Minibinder design against a cyanobacterial CHAT domain-containing protein

Target, a CHAT domain-containing protein from Cyanophyceae (possibly one domain of it): MTPDLPSKRTILTLASSPVNEARLRLDKEVREIKTALRLAKYGDRFSLEQQWAVRPDDLQDALLDIEPEIVHFCGHGTGVNGLALENEMGTVQLVSTDALARLFKLLTKHVRCVVLNACYSDVQAEAIRQHIDYVVGMNQAIGDEAAINFSKGFYRALANNKTFEEAYEFGCNAIDLQSLPDYLTPVLKKKNE

Starting design, a 63-residue minibinder: SQREIYIMAAIQIYADSIERALLDIKHHIKKGASPESKRKIKEEAEYIRRVAEEMIRFIEANQ

Structure prediction before any mutation:
């Protein structure tokens, strides 16, 4: 390995569900992200960090310790009431939209893109894009198959040297190619538009 | 109360999981009657049943 190669681009995946059966599907999404990176032309330029059963303290600690360029949340949203994380008892701990936005405001030096693969997460995306350059959220419920295909297309494109905007477009197209109407569900929000 | 908000949020998450699986079922119905589509629909239905059972247990534990 040459000493002049650029630092790897770090993706932090945060997977959290208080529903036992749903966790298996989050695991599948993360495996498909890993596969998309492995198959991509520049996939070895990326580092994938994974955090499971994420509680609010885990979220803050991971972001401080890892300093990722890309944060990818797999889980559940409740719309205006926030994102669903776990507590120590393995049940629901909601994190408010405002708390999330204030957290990401502190991380703008490293975090360029946030992907919220959770139903109704466009509410959080709108608040986070006040500070983060690119934020993907879901404007309604999204089927599990569509959510996985979005992630596959997004990261396959990103690791083929596409921009975040292009990766978003390829993620939506991956859904569309499966004849899923959910291709209209992911929305990209940009800072200062 | 805060506890009531968390309980209802958890129920909403069970419902969200079921809704996502139902969307997958509706997609496979549109693809037509093939062995693959039927297998997938059955898998989603079984998943929905398991999630519903989990939700019932959660509600019972928080009465």
């Amino acid at each position: 390995m040459t000493p002049d190669l650029p630092s790897k681009r770090t993706i932090l995946t945060l997977a959290s569900s208080p529903v036992n059966e749903a966790r298996l599907r989050l695991d599948k999404e993360v495996r498909e992200i890993k596969t998309a990176l492995r198959l991509a032309k520049y996939g070895d330029r990326f580092s994938l960090e994974q955090q499971w059963a994420v509680r609010p303290d885990d979220l803050q600690d991971a972001l401080l310790d890892i300093e990722p360029e890309i944060v990818h949340f797999c889980g559940h949203g409740t719309g205006v009431n926030g994102l669903a994380l776990e507590n120590e008892m393995g049940t629901v701990q909601l994190v408010s939209t405002d708390a999330l936005a204030r957290l990401f405001k502190l991380l703008t030096k490293h975090v360029r893109c946030v992907v919220l693969n959770a139903c109704y997460s466009d509410v959080q995306a709108e608040a986070i894009r006040q500070h983060i350059d690119y934020v993907v959220g879901m404007n309604q419920a999204i089927g599990d198959e569509a959510a996985i295909n979005f992630s596959k297309g997004f990261y396959r494109a990103l690791a083929n040297n596409k921009t975040f905007e292009e990766a978003y477009e390829f993620g939506c197209n991956a859904i569309d190619l499966q004849s899923l109407p959910d291709y209209l569900t992911p929305v990209l929000k940009k800072k200062n538009e | 109360s805060q506890r009531e908000i968390y309980i209802m949020a958890a129920i909403q998450i069970y419902a969200d999981s079921i809704e996502r699986a139902l969307l997958d079922i509706k997609h496979h119905i549109k693809k037509g009657a093939s062995p693959e589509s039927k297998r997938k629909i059955k898998e989603e239905a079984e998943y929905i049943r398991r999630v519903a059972e989990e939700m019932i247990r959660f509600i019972e534990a928080n009465q």

The binder met the site with two helices. Helix 1 ran from a hydrophobic patch at target Val92 and Leu94, past His76, to the stretch from Ala141 to Glu145. Helix 2 faced target Val19, Asn20, Glu21 and Arg25. All structures and outcomes here were computed, and none was measured. Each candidate was compared with the baseline, the best design up to that point.

Candidate 1. Phe58→Tyr in helix 2 was computed to be neutral. Phenylalanine had only grazed target Thr91, and tyrosine made no lasting contact, so the added hydroxyl apparently found no partner. Phe58 stayed.

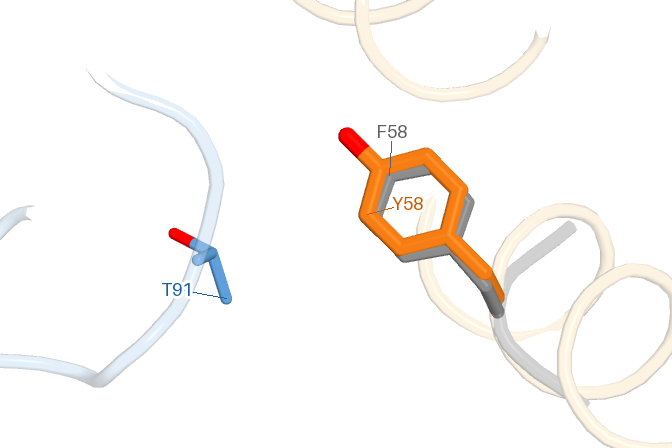
Binder Phe58→Tyr beside target Thr91, with the old side chain in gray, the new one in orange and the target in blue. These views use one predicted model apiece and draw its polar contacts as dashes; some don't hold up in repeat predictions, and the text doesn't count them.

Candidate 2. Arg50→Lys with Glu54→Phe, both in helix 2, was computed to be unfavorable. Lys50 still lay against target Glu21 but lacked arginine's salt bridge. Phe54 gave up glutamate's hydrogen bonds to target Asn20 and only brushed Val19 and Glu21. Either polar loss could have been responsible, and neither substitution was kept.

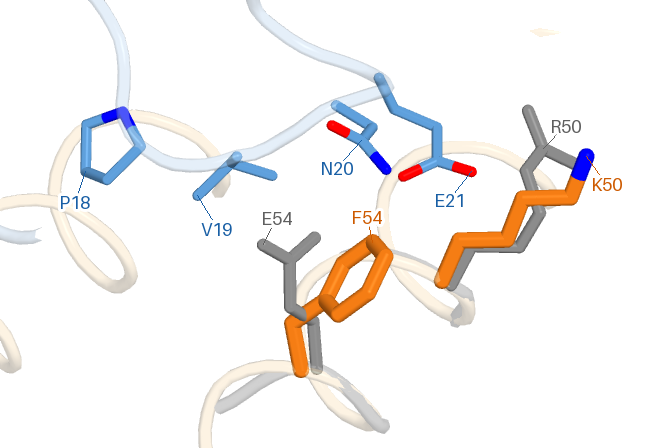
Glu54→Phe and Arg50→Lys near target Val19, Asn20 and Glu21.

Candidate 3. The helix 1 substitution Arg20→Tyr was computed to be unfavorable and was dropped. Arginine had packed on target Cys119 and Ile142 through Asp144, hydrogen-bonded to the Ile142 backbone and formed a salt bridge with Asp144. Tyrosine retained only the Cys119 packing, suggesting that this spot needed a long, positively charged donor.

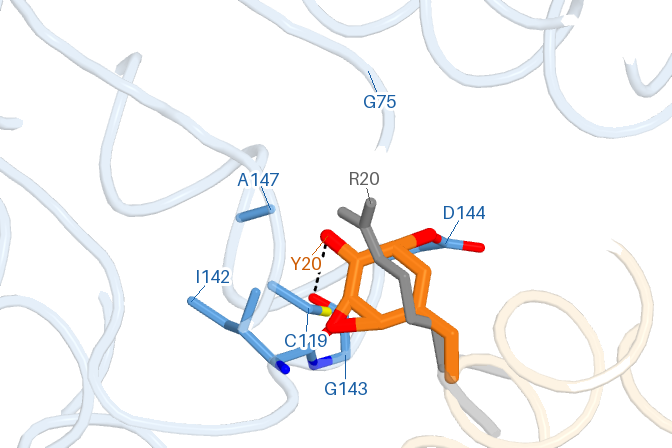
Arg20→Tyr among target Cys119, Ile142, Gly143 and Asp144.

Candidate 4. Together, Tyr6→Leu and Lys30→Arg were computed to be neutral, leaving the baseline in place. Leu6 lost tyrosine's hydrogen bond to target Gln93 and its packing on Leu94, and merely skimmed Val92. Arg30 just reached target Pro181, where lysine had no stable contact. The Tyr6 contacts seemed dispensable, at least in this pairing.

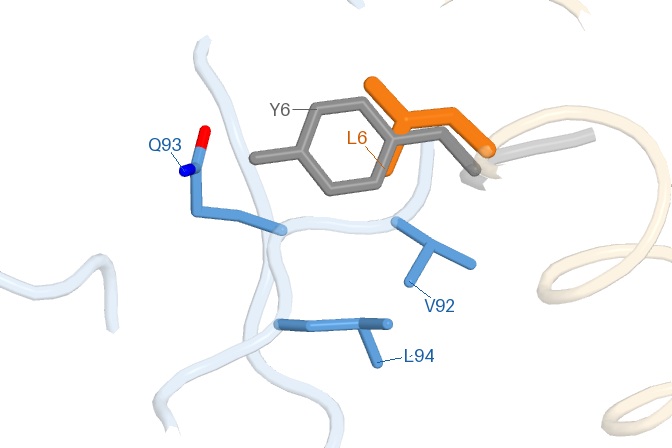
Tyr6→Leu beside target Val92, Gln93 and Leu94.

Candidate 5. Ala10→Tyr, Tyr14→Arg and Asp24→Met, all in helix 1, were computed to be strongly unfavorable as a set and were discarded. The original residues had touched target Val92, Val19 and Glu145, respectively. The new complex could not be modelled reliably, so the cost could not be traced to any one substitution.

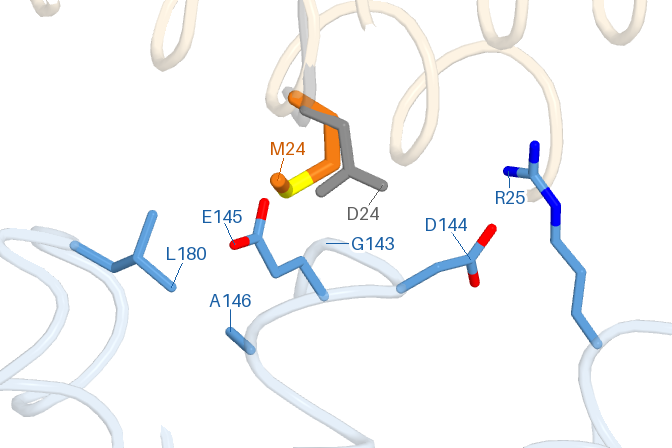
Asp24→Met, laid onto the baseline pose, near target Gly143, Asp144 and Glu145.

Candidate 6. Leu23→Lys was computed to be neutral and was not adopted. Leucine had rested on target Ala141, Ile142 and Gly143. Lysine kept Gly143, hydrogen-bonded to the Ala141 backbone and formed a salt bridge with Asp182, while binder Ile13 lost target Pro18. The polar gains may have just offset the lost packing.

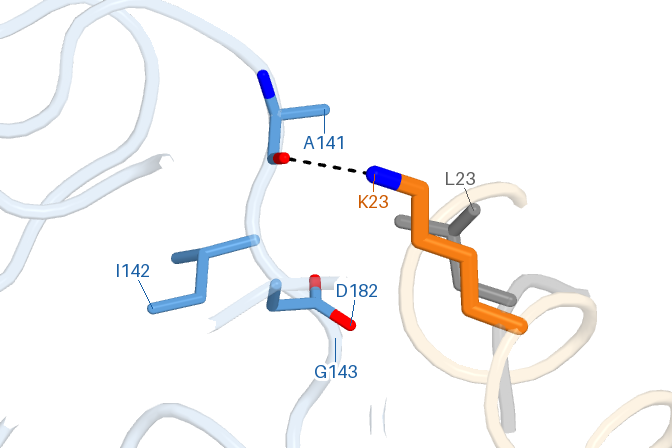
Leu23→Lys with target Ala141, Ile142, Gly143 and Asp182.

Candidate 7. On its own, Asp24→Arg was computed to be strongly unfavorable, and Asp24 stayed. Aspartate sat close to the acidic target residues Asp144 and Glu145, yet reversing its charge left no dependable binding pose. Its short carboxylate had accepted a hydrogen bond from the Glu145 backbone, which arginine's side chain cannot do. That fit plausibly mattered more than the repulsion.

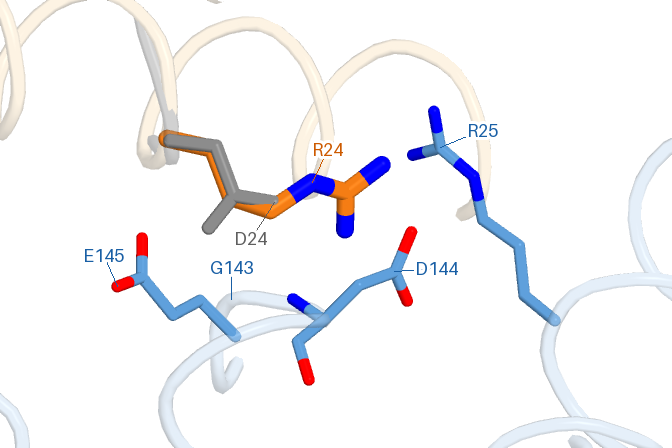
Arg24 from Asp24→Arg, overlaid on the baseline pose, near target Arg25, Asp144 and Glu145.

Candidate 8. Ala21→Leu in helix 1 was computed to be unfavorable and was set aside. Alanine had lightly touched target Arg25 and Asp144. Leucine packed on Arg25, but binder Glu44 lost its salt bridge to that residue, and binder Tyr47 lost its packing on Glu21 and Arg25. The extra bulk probably displaced better interactions.

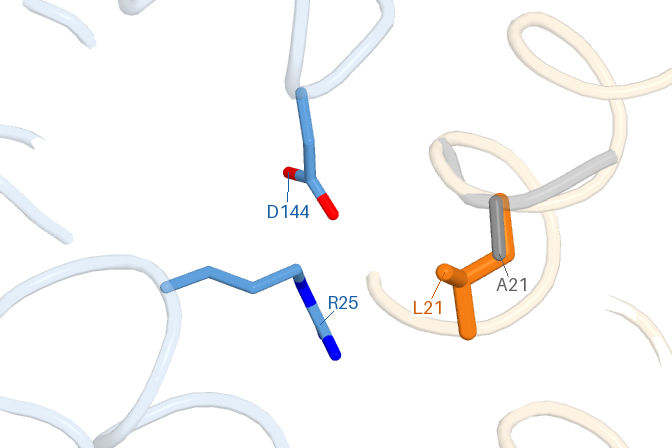
Ala21→Leu next to target Arg25 and Asp144.

Candidate 9. Tyr14→Leu was computed to be unfavorable, so tyrosine remained. Both side chains packed on target Val19, but with leucine, binder Glu54 lost a hydrogen bond to target Asn20. The larger ring may have helped hold this edge of the interface in position.

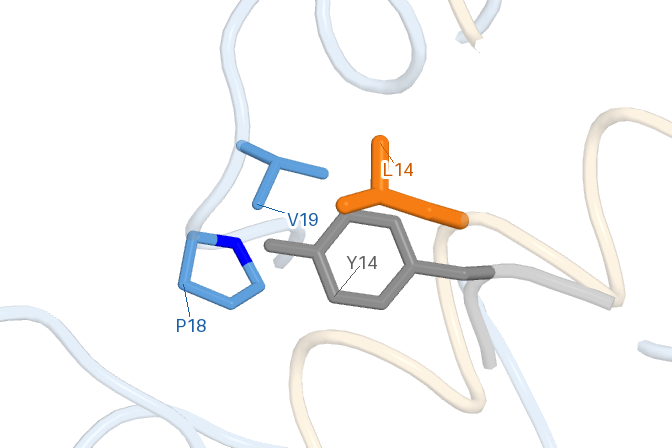
Tyr14→Leu against target Pro18 and Val19.

Candidate 10. In helix 2, Tyr47→Arg was computed to be unfavorable and was not retained. The ring had lain against target Glu21 and Arg25, whereas arginine made only glancing contact with Glu21 and Asp144. The salt bridge from binder Glu44 to target Arg25 also disappeared. A broad aromatic face seemed to suit these long side chains better than an added charge.

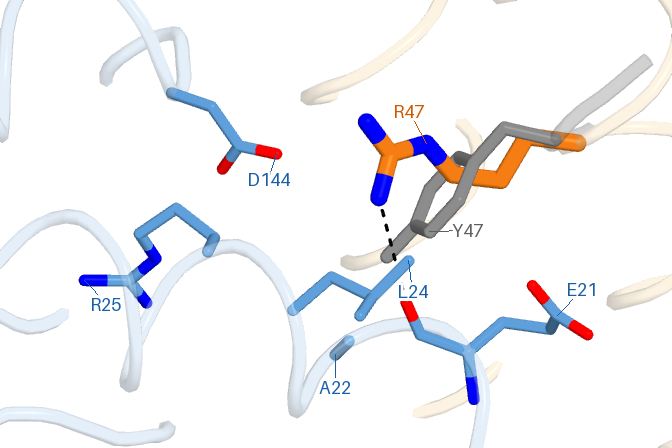
Tyr47→Arg among target Glu21, Arg25 and Asp144.

Candidate 11. Ala9→Val was computed to be neutral, and the baseline stood. Valine kept alanine's contact with target Leu94 and added Val92, but binder Ala10 lost Val92. Packing on this hydrophobic patch appeared to shift rather than grow.

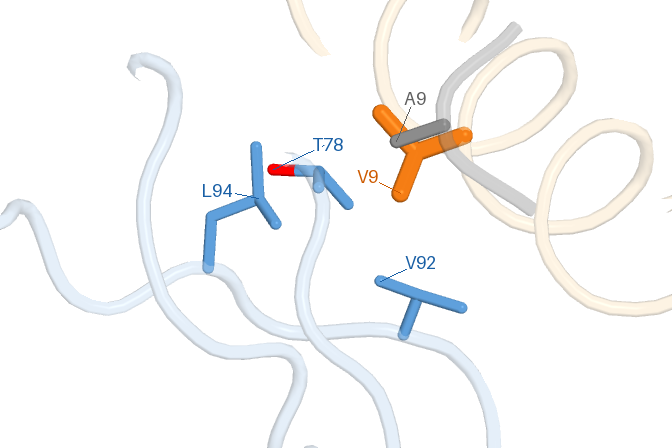
Ala9→Val near target Thr78, Val92 and Leu94.

Candidate 12. His28→Phe in helix 1 was computed to be neutral and went no further. Histidine's hydrogen bond to target Glu145 gave way to a faint contact, and binder Asp24 no longer sat close to the charge of Glu145. Either the bond contributed little or reduced repulsion made up for it.

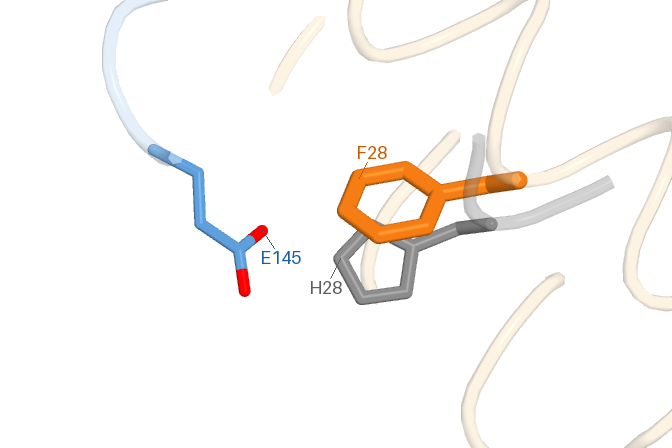
His28→Phe beside target Glu145.

Candidate 13. The combination of Arg20→Ala, Asp24→Glu and Tyr47→Leu was computed to be unfavorable and was dropped. Ala20 lost arginine's salt bridge and backbone hydrogen bond. Glu24 lost the bond to the target Glu145 backbone and lay near the like charges of Glu145 and Asp182. Leu47 no longer packed on target Glu21 or Arg25. New contacts from binder Asp16 and Glu19 to target Tyr120 evidently did not compensate, though the cost of each substitution remained unknown.

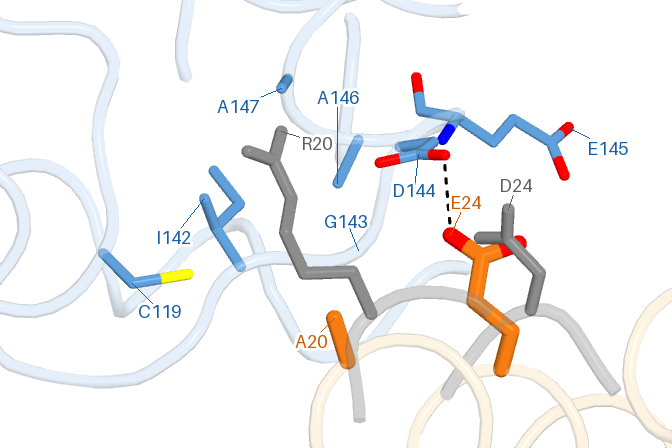
Asp24→Glu and Arg20→Ala along target Cys119 and Ile142 through Glu145.

Candidate 14. Ile13→Val in helix 1 was computed to be favorable and became the baseline. Valine kept the packing on target Pro18 and His76 and exchanged Ala84 for Val92. Ile13 had also reached Val92 in some unfavorable candidates, so that contact alone did not explain the gain. With one carbon fewer, the side chain may simply have fitted more comfortably.

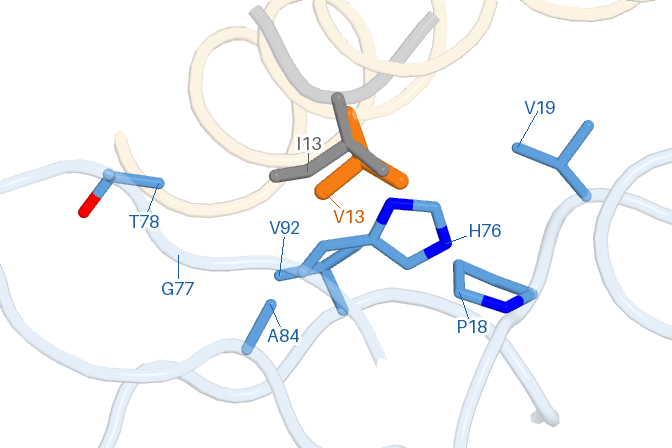
Ile13→Val among target Pro18, His76, Ala84 and Val92.

Candidate 15. Ser17→Ala with Ile25→Leu was computed to be favorable, and both were carried forward. Serine had grazed target Val19, Ala22 and His76, and alanine grazed only the last two. Position 25 had no lasting target contact in either form, while binder Asp24 regained packing on target Glu145. These contacts explained little. Both new residues favor helices more than the old ones, so helix 1 may have been steadier.

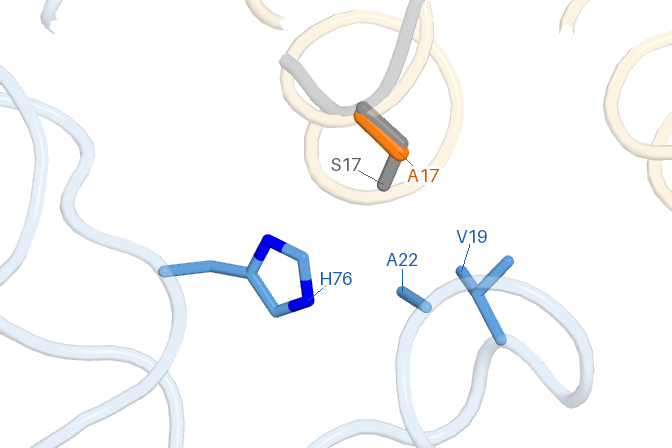
Ser17→Ala near target Val19, Ala22 and His76.

Candidate 16. Gln12→Tyr, Leu23→Ile and Ser37→Asn were jointly computed to be favorable and formed the new baseline. Tyr12 packed on target Thr78, and Ile23 on Ala141 through Gly143, as their predecessors had. Position 37 in helix 2 remained out of contact, and binder Tyr6 gained packing on target Val92. Closer shape matching was possible, but no single substitution could be credited.

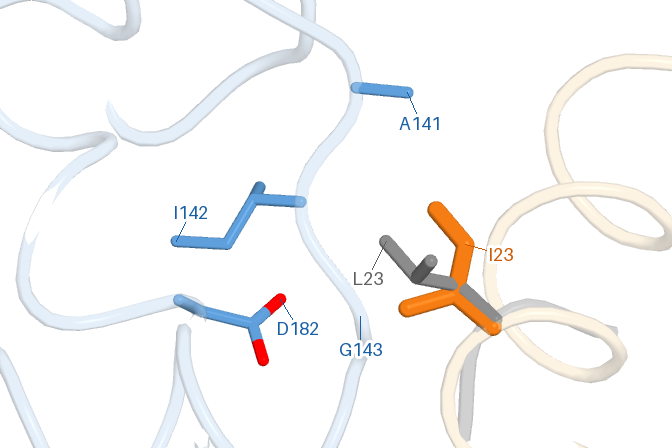
Leu23→Ile against target Ala141, Ile142 and Gly143.

Candidate 17. Arg20→Asn with Glu54→Asp was computed to be strongly unfavorable, and neither was kept. Arg20 had been bonded to the target Gly75 and Ile142 backbones and paired with Asp144. Glu54 had packed on target Val19 and Asn20 and bonded to the Asn20 and Glu21 backbones. Both replacements made only marginal contact, presumably being too short, and their separate effects were unresolved.

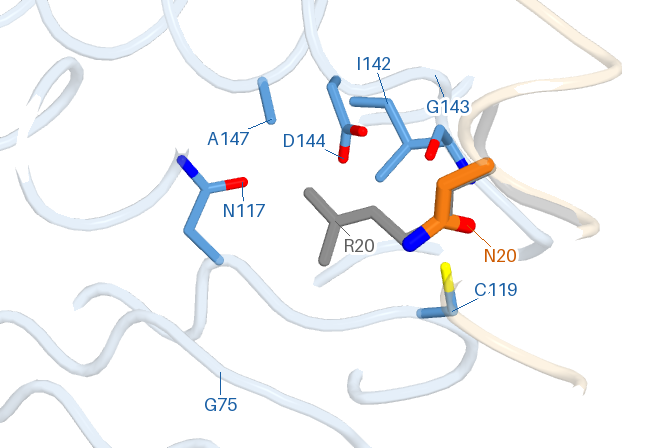
Arg20→Asn among target Gly75, Cys119, Ile142 and Asp144.

The best design overall was candidate 16: SQREIYIMAAIYVYADAIERALIDLKHHIKKGASPENKRKIKEEAEYIRRVAEEMIRFIEANQ

It carried Gln12→Tyr, Ile13→Val, Ser17→Ala, Leu23→Ile, Ile25→Leu and Ser37→Asn. Its interface was modelled with confidence, and it was computed to be far more favorable than the start.

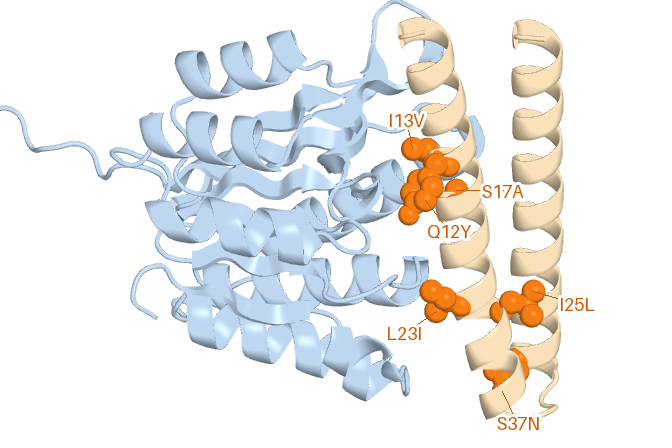
The final complex, with the target in pale blue, the binder in pale orange and side chains that differ from the start as orange spheres.

Against this target, the predictions favored a polar core on binder helix 1: Arg20 reaching target Asp144 and nearby backbone carbonyls, and Asp24 bonding to the Glu145 backbone. Around it, they favored a compact valine at 13 against target Pro18 and His76, and tyrosines at 14 against Val19 and at 47 against Glu21 and Arg25. On helix 2, the preferred designs kept Glu44 paired with target Arg25, Arg50 with Glu21, and Glu54 bonded to Asn20, although the evidence for these was indirect or came from combined substitutions. Tyr12, Ala17 and Ile23 were likewise favored only in combination, and positions 6, 9, 23, 28 and 58 tolerated the alternatives tried. The predictions argued against replacing Arg20, reversing the charge at 24, adding bulk at 21, or giving up the rings at 14 and 47.